A nanobody against a bacterial GYD domain-containing protein

The nanobody covers a mostly helical surface of its target, a bacterial GYD domain-containing protein, where leucines and alanines lie among charged and polar side chains.

Target sequence: MPTYCMLINFTDQGIRTIRDGGKRIDAGRELAKSLGLTLDKLDLCMGPYDVLVHMTAPNDEAVAKFVLALASRGNVRTTTMKTFSEQEYRKMLAELPPA

Starting nanobody: ELQLVESGGGLVQAGGSLTVSCAASGRLSSNDPVGWSRQAPGKERELVAGIIMGVWITYADTVKGRFTISRDNAKNTLYLQMNSLKPEDTAMYYCAAIKLEDDSDMLLYWGQGTQVTVSG

Predicted complex (target, then binder):
């Protein structure tokens, strides 16, 4: 299954009312599950982003729907990247012609 | 405060049909994600069906073609029509909603569940 990395920033609206991060995470996981996604890893970040999420999803459309549903009320902004594992990356490198 | 109350569970013969309902009391937007999950004894809770953003309907592979989720926004009620029921469908069925606050993150609510038992 394809894998993705999502970087999340809280908007001004989102950060002013942060109260119960556990319930927020639980709701997000249930939403992801409803779209066939798995949130493989979720970390609170220091720096230019607030949350980092690694996801496995059946396709790009499922991820797009998750992003739309998650961000619909204006509490977060997301940046999503499709990722390839180190093994997949090494396989692509091995296919390159000799220098 | 949002409250979800399931009803309509019961005993049904294999091959039969049953509709379960979830009445919501409190404020719930037509766009808030809603759905049904189930839990059989000794198993983890699994998604059965959901409506996301009021328009995207999803089903677990194990129920696709047999179950239909629908919502009556005027009555603030969520339905699950279950046809061609199998003994494997025996579980406690839970209604769920994800409510978005204007100034906060998503909040997850669950009902108490209604038991569906399929014999035969």
């Amino acid at each position: 299954m394809p894998t993705y990395c999502m970087l999340i920033n809280f908007t001004d609206q989102g950060i002013r009312t942060i109260r119960d991060g556990g319930k927020r995470i639980d709701a997000g996981r249930e939403l992801a599950k409803s779209l066939g996604l798995t949130l493989d890893k979720l970390d609170l970040c220091m720096g230019p982003y607030d949350v980092l999420v690694h996801m496995t999803a059946p396709n790009d459309e499922a991820v797009a729907k998750f992003v739309l549903a998650l961000a619909s009320r204006g509490n977060v902004r997301t940046t999503t990247m499709k990722t390839f594992s180190e093994q997949e990356y090494r396989k692509m490198l091995a296919e390159l012609p000799p220098a | 405060e949002l409250q979800l109350v399931e009803s309509g569970g019961g005993l049904v013969q294999a091959g039969g049909s049953l509709t379960v309902s979830c009445a919501a009391s409190g404020r719930l937007s037509s766009n808030d994600p809603v759905g049904w999950s189930r839990q059989a004894p000794g198993k983890e809770r699994e998604l059965v069906a959901g409506i996301i953003m009021g328009v995207w309907i999803t089903y677990a592979d194990t129920v696709k073609g047999r179950f239909t989720i629908s919502r009556d926004n005027a009555k603030n009620t969520l339905y699950l029509q279950m046809n061609s029921l199998k003994p494997e469908d025996t579980a406690m069925y839970y209604c769920a909603a994800i409510k978005l606050e204007d100034d906060s993150d998503m909040l997850l609510y669950w009902g108490q569940g209604t038991q569906v038992t399929v014999s035969g």

Every structure and outcome here is computed by modelling and comparing complexes, and none is measured. Numbering runs sequentially along each chain and follows no antibody scheme. Mutations are always in the binder, and each variant is made from and compared with the baseline, the best design so far.

Variant 1. What do I52->V + L100->D do to the starting design? Result: The modelled interface improves greatly, and this becomes the baseline. In CDR2, the smaller valine keeps isoleucine's contacts with target L31, S34 and L35, while binder W56 gains contact with L35. In CDR3, aspartate forms a salt bridge with target R73, which leucine only rested against. A better fit, the charge pairing or both could be responsible.

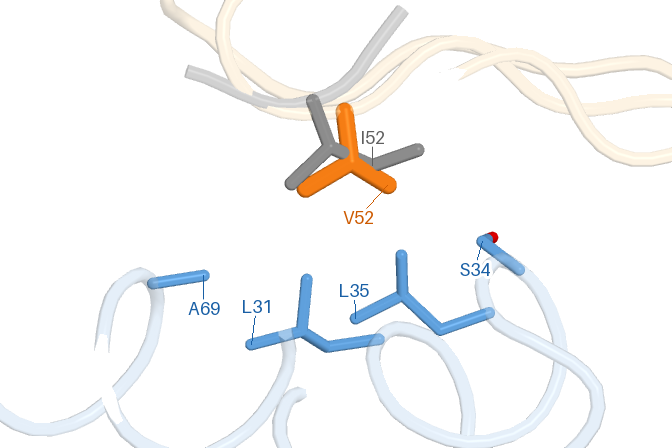
I52->V beside target L31, S34, L35 and A69, with the old side chain gray, the new one orange and target residues blue. Throughout, dashed lines are the polar contacts of just the one model drawn; the text follows the consensus of the predictions, so the two can differ.

Variant 2. What follows from D100->F? Result: The modelled interface is essentially unchanged, and the baseline stays. Phenylalanine lies against target R73 in place of the salt bridge, and binder D102 pairs with that arginine instead, while binder M106 loses touch with it. These exchanges may cancel out, and position 100 apparently need not be charged.

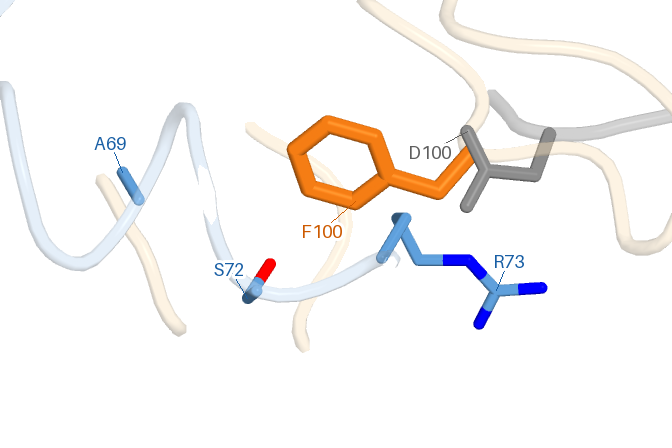
D100->F beside target A69, S72 and R73.

Variant 3. How does V52->F fare? Result: The modelled interface deteriorates sharply, and the nanobody can no longer be placed reliably. Valine sits against target L31, S34 and L35. There are no dependable new contacts to inspect, but an aromatic ring is probably too large for that space.

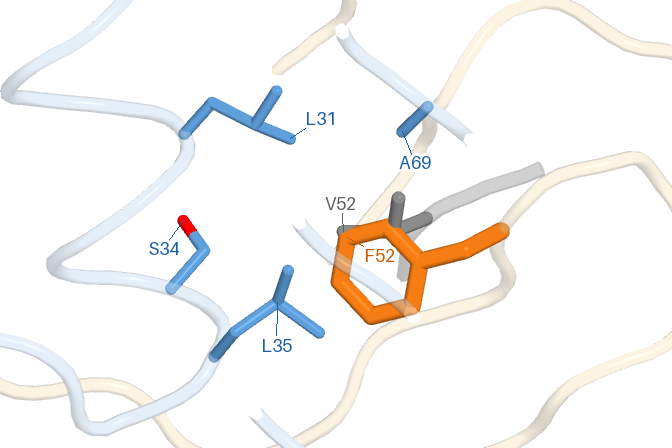
V52->F with target L31, S34, L35 and A69.

Variant 4. What is the effect of D100->F + S104->G + L107->N, all in CDR3? Result: The modelled interface improves, and all three mutations are carried forward. F100 rests on target R73, to which the backbone of binder E101 now hydrogen-bonds. Position 104 trades serine's hydrogen bond with target D20 for a backbone bond to target N75. N107 only grazes target K23 and A27, where leucine leaned on K23. Since D100->F alone is neutral, the gain seems to need at least one of the other mutations, perhaps because glycine lets the loop settle differently.

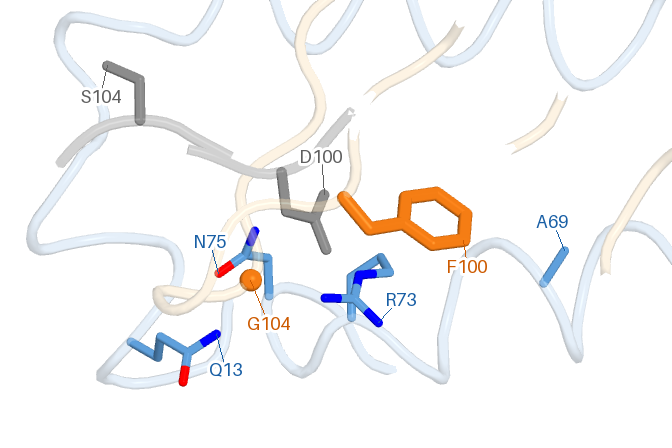
S104->G and D100->F near target Q13, A69, R73 and N75, with the old binder laid onto the new pose.

Variant 5. What happens with E101->D + D105->G + M106->F in CDR3? Result: The modelled interface deteriorates. Position 101 loses its backbone bond to target R73, and binder D103 loses its own to target Q13. Removing D105 ends both a salt bridge with target R24 and a close approach to the like-charged target D20. Methionine touches target A27 and R73, whereas F106 meets R24, A27 and L70. This variant alone cannot apportion the loss.

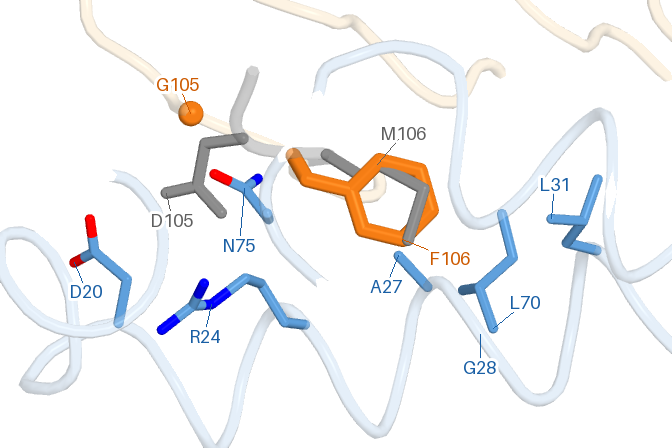
M106->F and D105->G among target D20, R24, A27, L31, L70 and N75.

Variant 6. How does the design respond to E101->V + D105->Y? Result: This pair makes the modelled interface deteriorate. V101 only brushes target R73, without the backbone bond, and binder M106 also leaves that arginine. Tyrosine lies against target T17 and R24 but cannot form aspartate's salt bridge. The weakened contacts around R73 suggest a shifted loop.

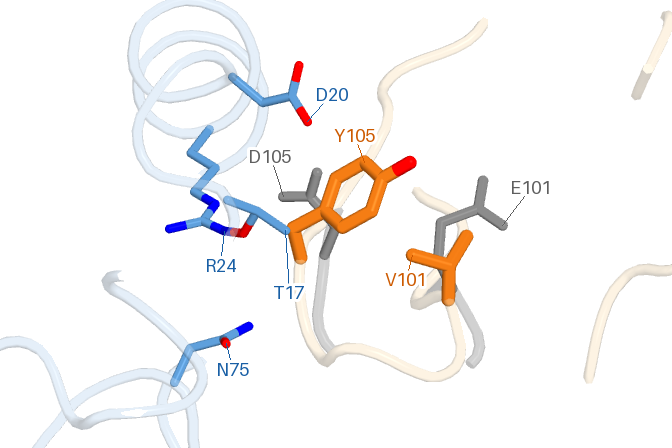
D105->Y and E101->V with target T17, D20, R24 and N75.

Variant 7. What comes of W56->S + E101->G + L108->V? Result: The modelled interface deteriorates severely, leaving no trustworthy pose. In the baseline, W56 in CDR2 spans target L35, K65 and L68, the E101 backbone bonds to target R73, and L108 in CDR3 covers target A27 and E30. Shrinking all three side chains plausibly removes nonpolar contact and loosens CDR3, though their separate effects are unknown.

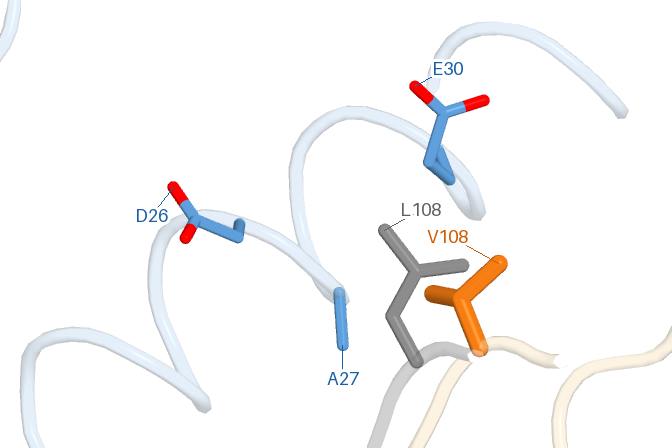
L108->V beside target D26, A27 and E30.

Variant 8. Where do W56->F + D105->G + M106->F lead? Result: There is a large deterioration in the modelled interface. F56 retains target K65 but misses L35 and L68, which tryptophan's larger ring system reaches. G105 gives up the salt bridge with target R24, and F106 meets target R24, A27 and L70 while losing R73. Variant 5 shares the last two mutations and suffers less, which casts suspicion on W56->F.

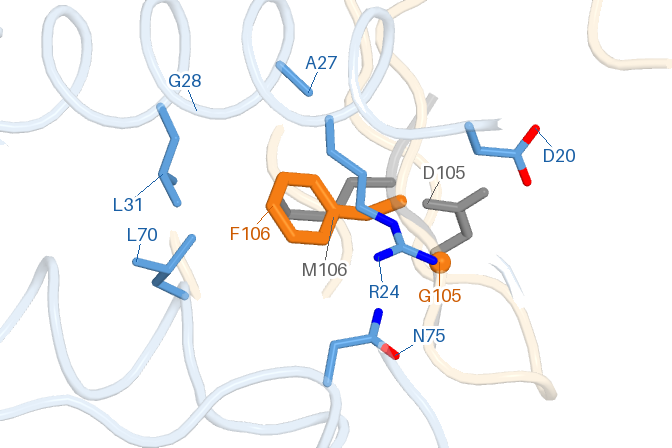
M106->F and D105->G with target D20, R24, A27, G28, L70 and N75.

Variant 9. What does G104->W do? Result: The modelled interface deteriorates. Glycine's backbone bond to target N75 gives way to glancing contacts with target Q13, T17, R24 and N75. Binder D103 also loses its bond to Q13, and binder M106 its contact with target R73. The bulky residue probably disturbs a loop shape that glycine permits.

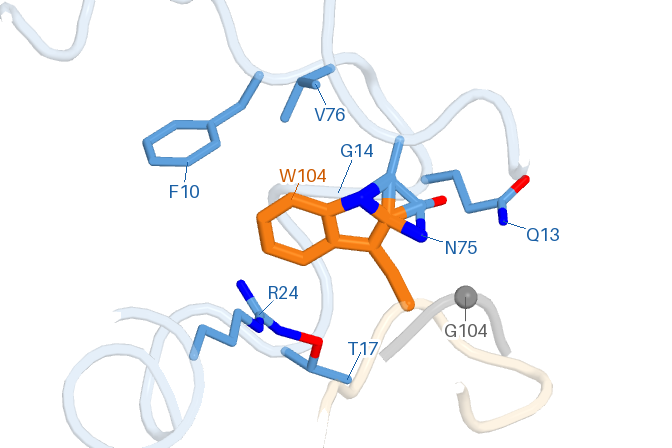
G104->W among target Q13, T17, R24 and N75.

Variant 10. How do D105->G + M106->F fare as a pair? Result: Together they cause the modelled interface to deteriorate. G105 skims target R24 and N75 without a salt bridge, and F106 keeps target A27 but not R73. Either mutation could be responsible on this evidence. Variant 8 differs only by W56->F and falls further, which supports the value of the tryptophan.

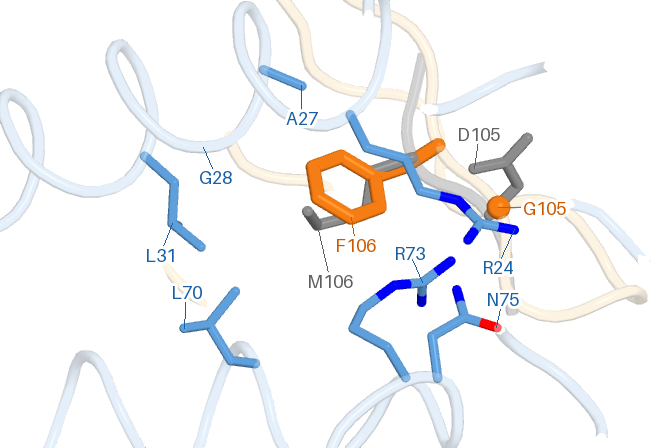
M106->F and D105->G near target R24, A27, L70, R73 and N75.

Variant 11. What is the outcome of G104->D + L108->W? Result: The modelled interface deteriorates greatly, and no reliable placement emerges. Aspartate may restrict the backbone that glycine presents to target N75, and tryptophan may overfill leucine's place against target A27 and E30. Without a dependable structure, both explanations remain conjecture.

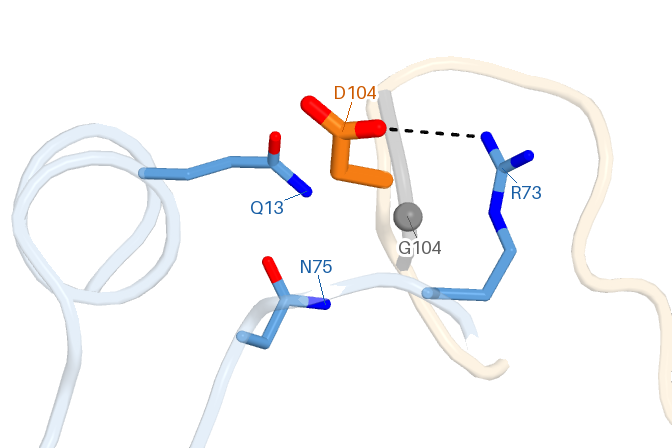
G104->D beside target Q13, R73 and N75.

Variant 12. What happens with D105->K + M106->Q? Result: The modelled interface deteriorates. Lysine contacts target D20 but forfeits the salt bridge with target R24, and glutamine touches R24 in place of methionine's A27 and R73. The backbone bonds from binder E101 and D103 disappear, as does the contact of binder L108 with target A27. The charge reversal, the more polar residue at 106 or both appear to unsettle much of CDR3.

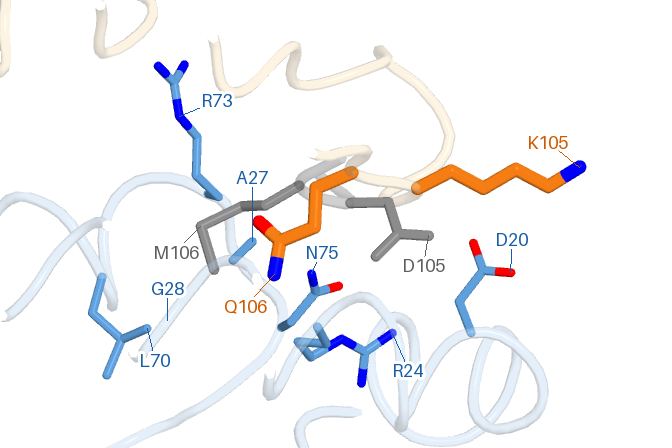
M106->Q and D105->K with target D20, R24, A27 and R73.

Variant 13. What does D105->G do by itself? Result: The modelled interface improves, giving a new baseline. Glycine only brushes target R73 and N75, so both the salt bridge with target R24 and aspartate's approach to target D20 are gone. Binder M106 adds R24 to its contacts. Charge relief is an incomplete explanation, because binder D103 now lies near D20, so extra room or flexibility may matter. Variant 10 differs from this design only by M106->F, which identifies phenylalanine as the costly mutation there.

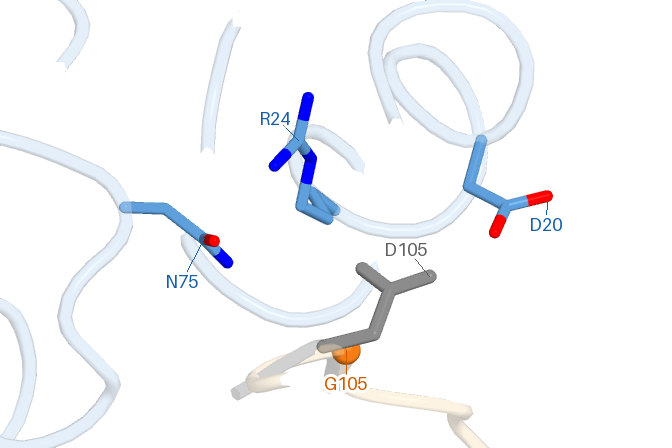
D105->G beside target D20, R24 and N75.

Variant 14. How do T58->N + M106->F + L108->A compare with the baseline? Result: The modelled interface deteriorates steeply. In CDR2, threonine's hydrogen bond to the backbone of target S34 is replaced by faint contacts along K33 to G36. F106 loses target R73, and A108 falls short of target E30. Binder I98 leaves target A27, and the E101 and D103 backbone bonds go too. Beyond the cost already seen for F106, either other mutation may contribute.

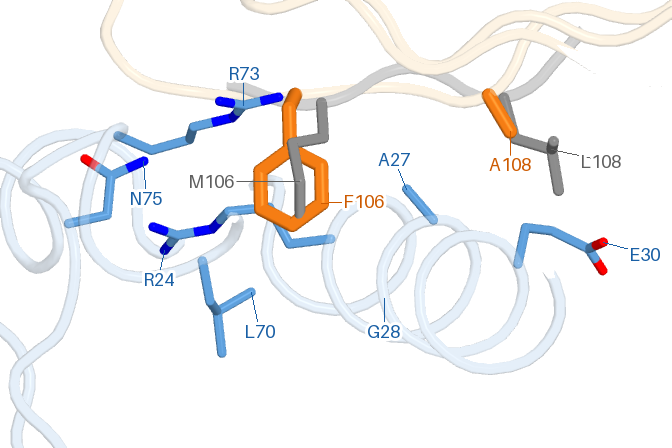
M106->F and L108->A among target R24, A27, E30, L70 and R73.

Variant 15. What follows from T58->A + G105->A + L108->Q? Result: The modelled interface deteriorates by a wide margin. A58 has no hydroxyl to bond with target S34, A105 grazes target T17 and D20, and Q108 keeps target E30 but loses A27. Binder L47 and M53 gain contact with target K33 and S72 respectively, yet binder W56 leaves target L35 and the E101 and D103 backbone bonds break. Such scattered changes suggest that the whole nanobody shifts.

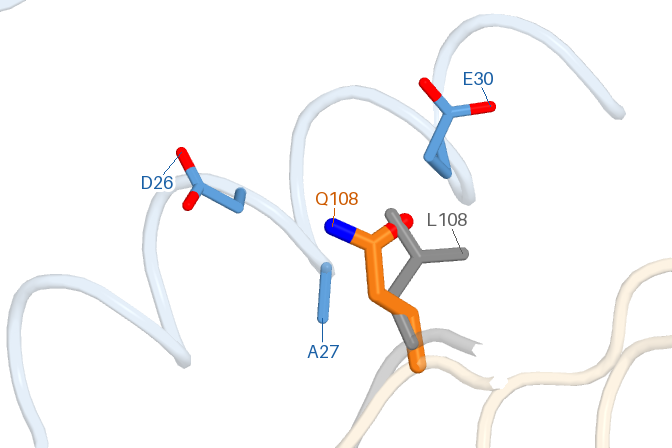
L108->Q with target D26, A27 and E30.

Variant 16. What is the effect of M53->F + M106->F + N107->D? Result: The modelled interface deteriorates. Position 53 in CDR2 still rests on target A69, and position 107 still only skims target K23. F106 keeps target A27 and R73 while exchanging R24 for L31. The contacts do not clearly explain the loss, though it agrees with the other F106 variants.

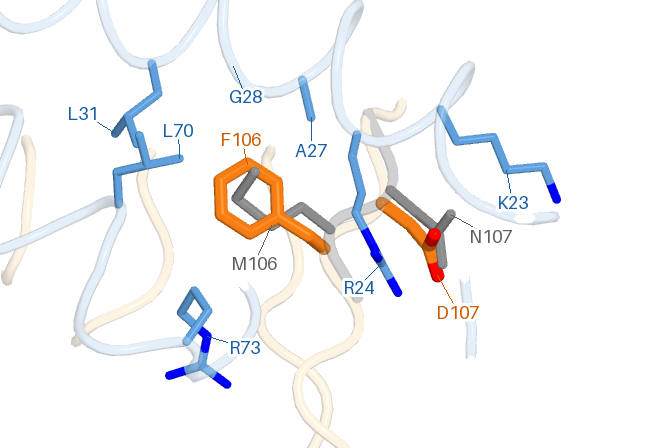
M106->F and N107->D near target K23, R24, A27, L31 and R73.

Variant 17. What do I98->L + M106->V do in CDR3? Result: The modelled interface deteriorates greatly. L98 holds target A27 and L31 but loses E30. V106 meets target K23, R24 and A27 but no longer R73. Binder N107 gains a hydrogen bond to K23, while the E101 and D103 backbone bonds vanish. Both mutations preserve nonpolar character, so length or branching probably matters at one or both positions.

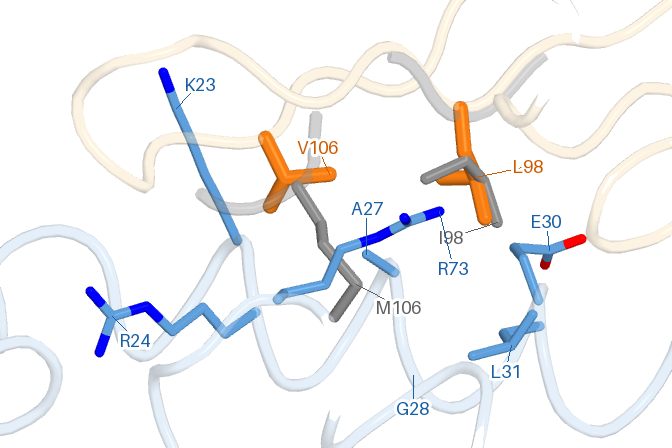
M106->V and I98->L among target K23, R24, A27, E30, L31 and R73.

The best design overall is variant 13, whose modelled interface is confidently predicted and greatly improved over the start. Relative to the starting nanobody, it carries I52->V + L100->F + S104->G + D105->G + L107->N.

Final nanobody: ELQLVESGGGLVQAGGSLTVSCAASGRLSSNDPVGWSRQAPGKERELVAGIVMGVWITYADTVKGRFTISRDNAKNTLYLQMNSLKPEDTAMYYCAAIKFEDDGGMNLYWGQGTQVTVSG

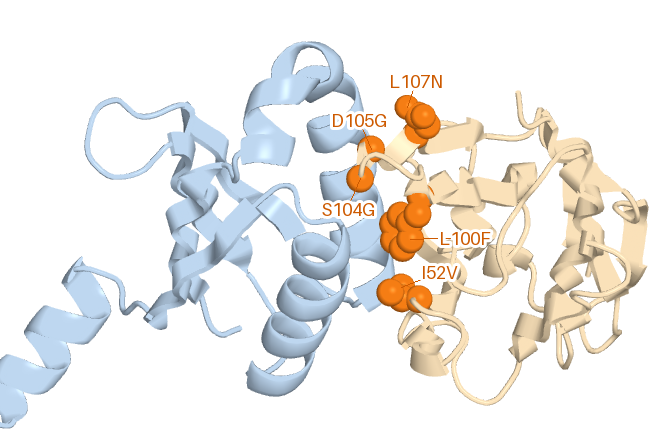
The whole final complex, with the target pale blue, the binder pale orange and side chains that differ from the start as orange spheres.

Against this target, the predictions favor closely fitted nonpolar side chains over the helices. In CDR2, that means a compact V52 against target L31, S34 and L35, and a broad W56 reaching target L35, K65 and L68. Binder T58 adds a hydrogen bond to the target S34 backbone, and binder I98 and L108 cover target A27 and E30. These three seem worth keeping, although they are only varied in combinations. Binder P33, L47, M53 and W110 complete the patch, touching target L31, S34, A69 and E30 respectively.

In the middle of CDR3, the predictions favor glycines at 104 and 105 and a flexible methionine at 106 that spans target R24, A27 and R73. This loop hydrogen-bonds through its backbone to target Q13, R73 and N75. Position 100 accepts aspartate or phenylalanine against R73 where the two are compared directly, and the best design needs no salt bridge despite the charged surface. The mutations to avoid are those that put a bulky ring at 52, 104 or 106 or shrink W56, along with combinations that pull the CDR3 backbone away from its partners on the target.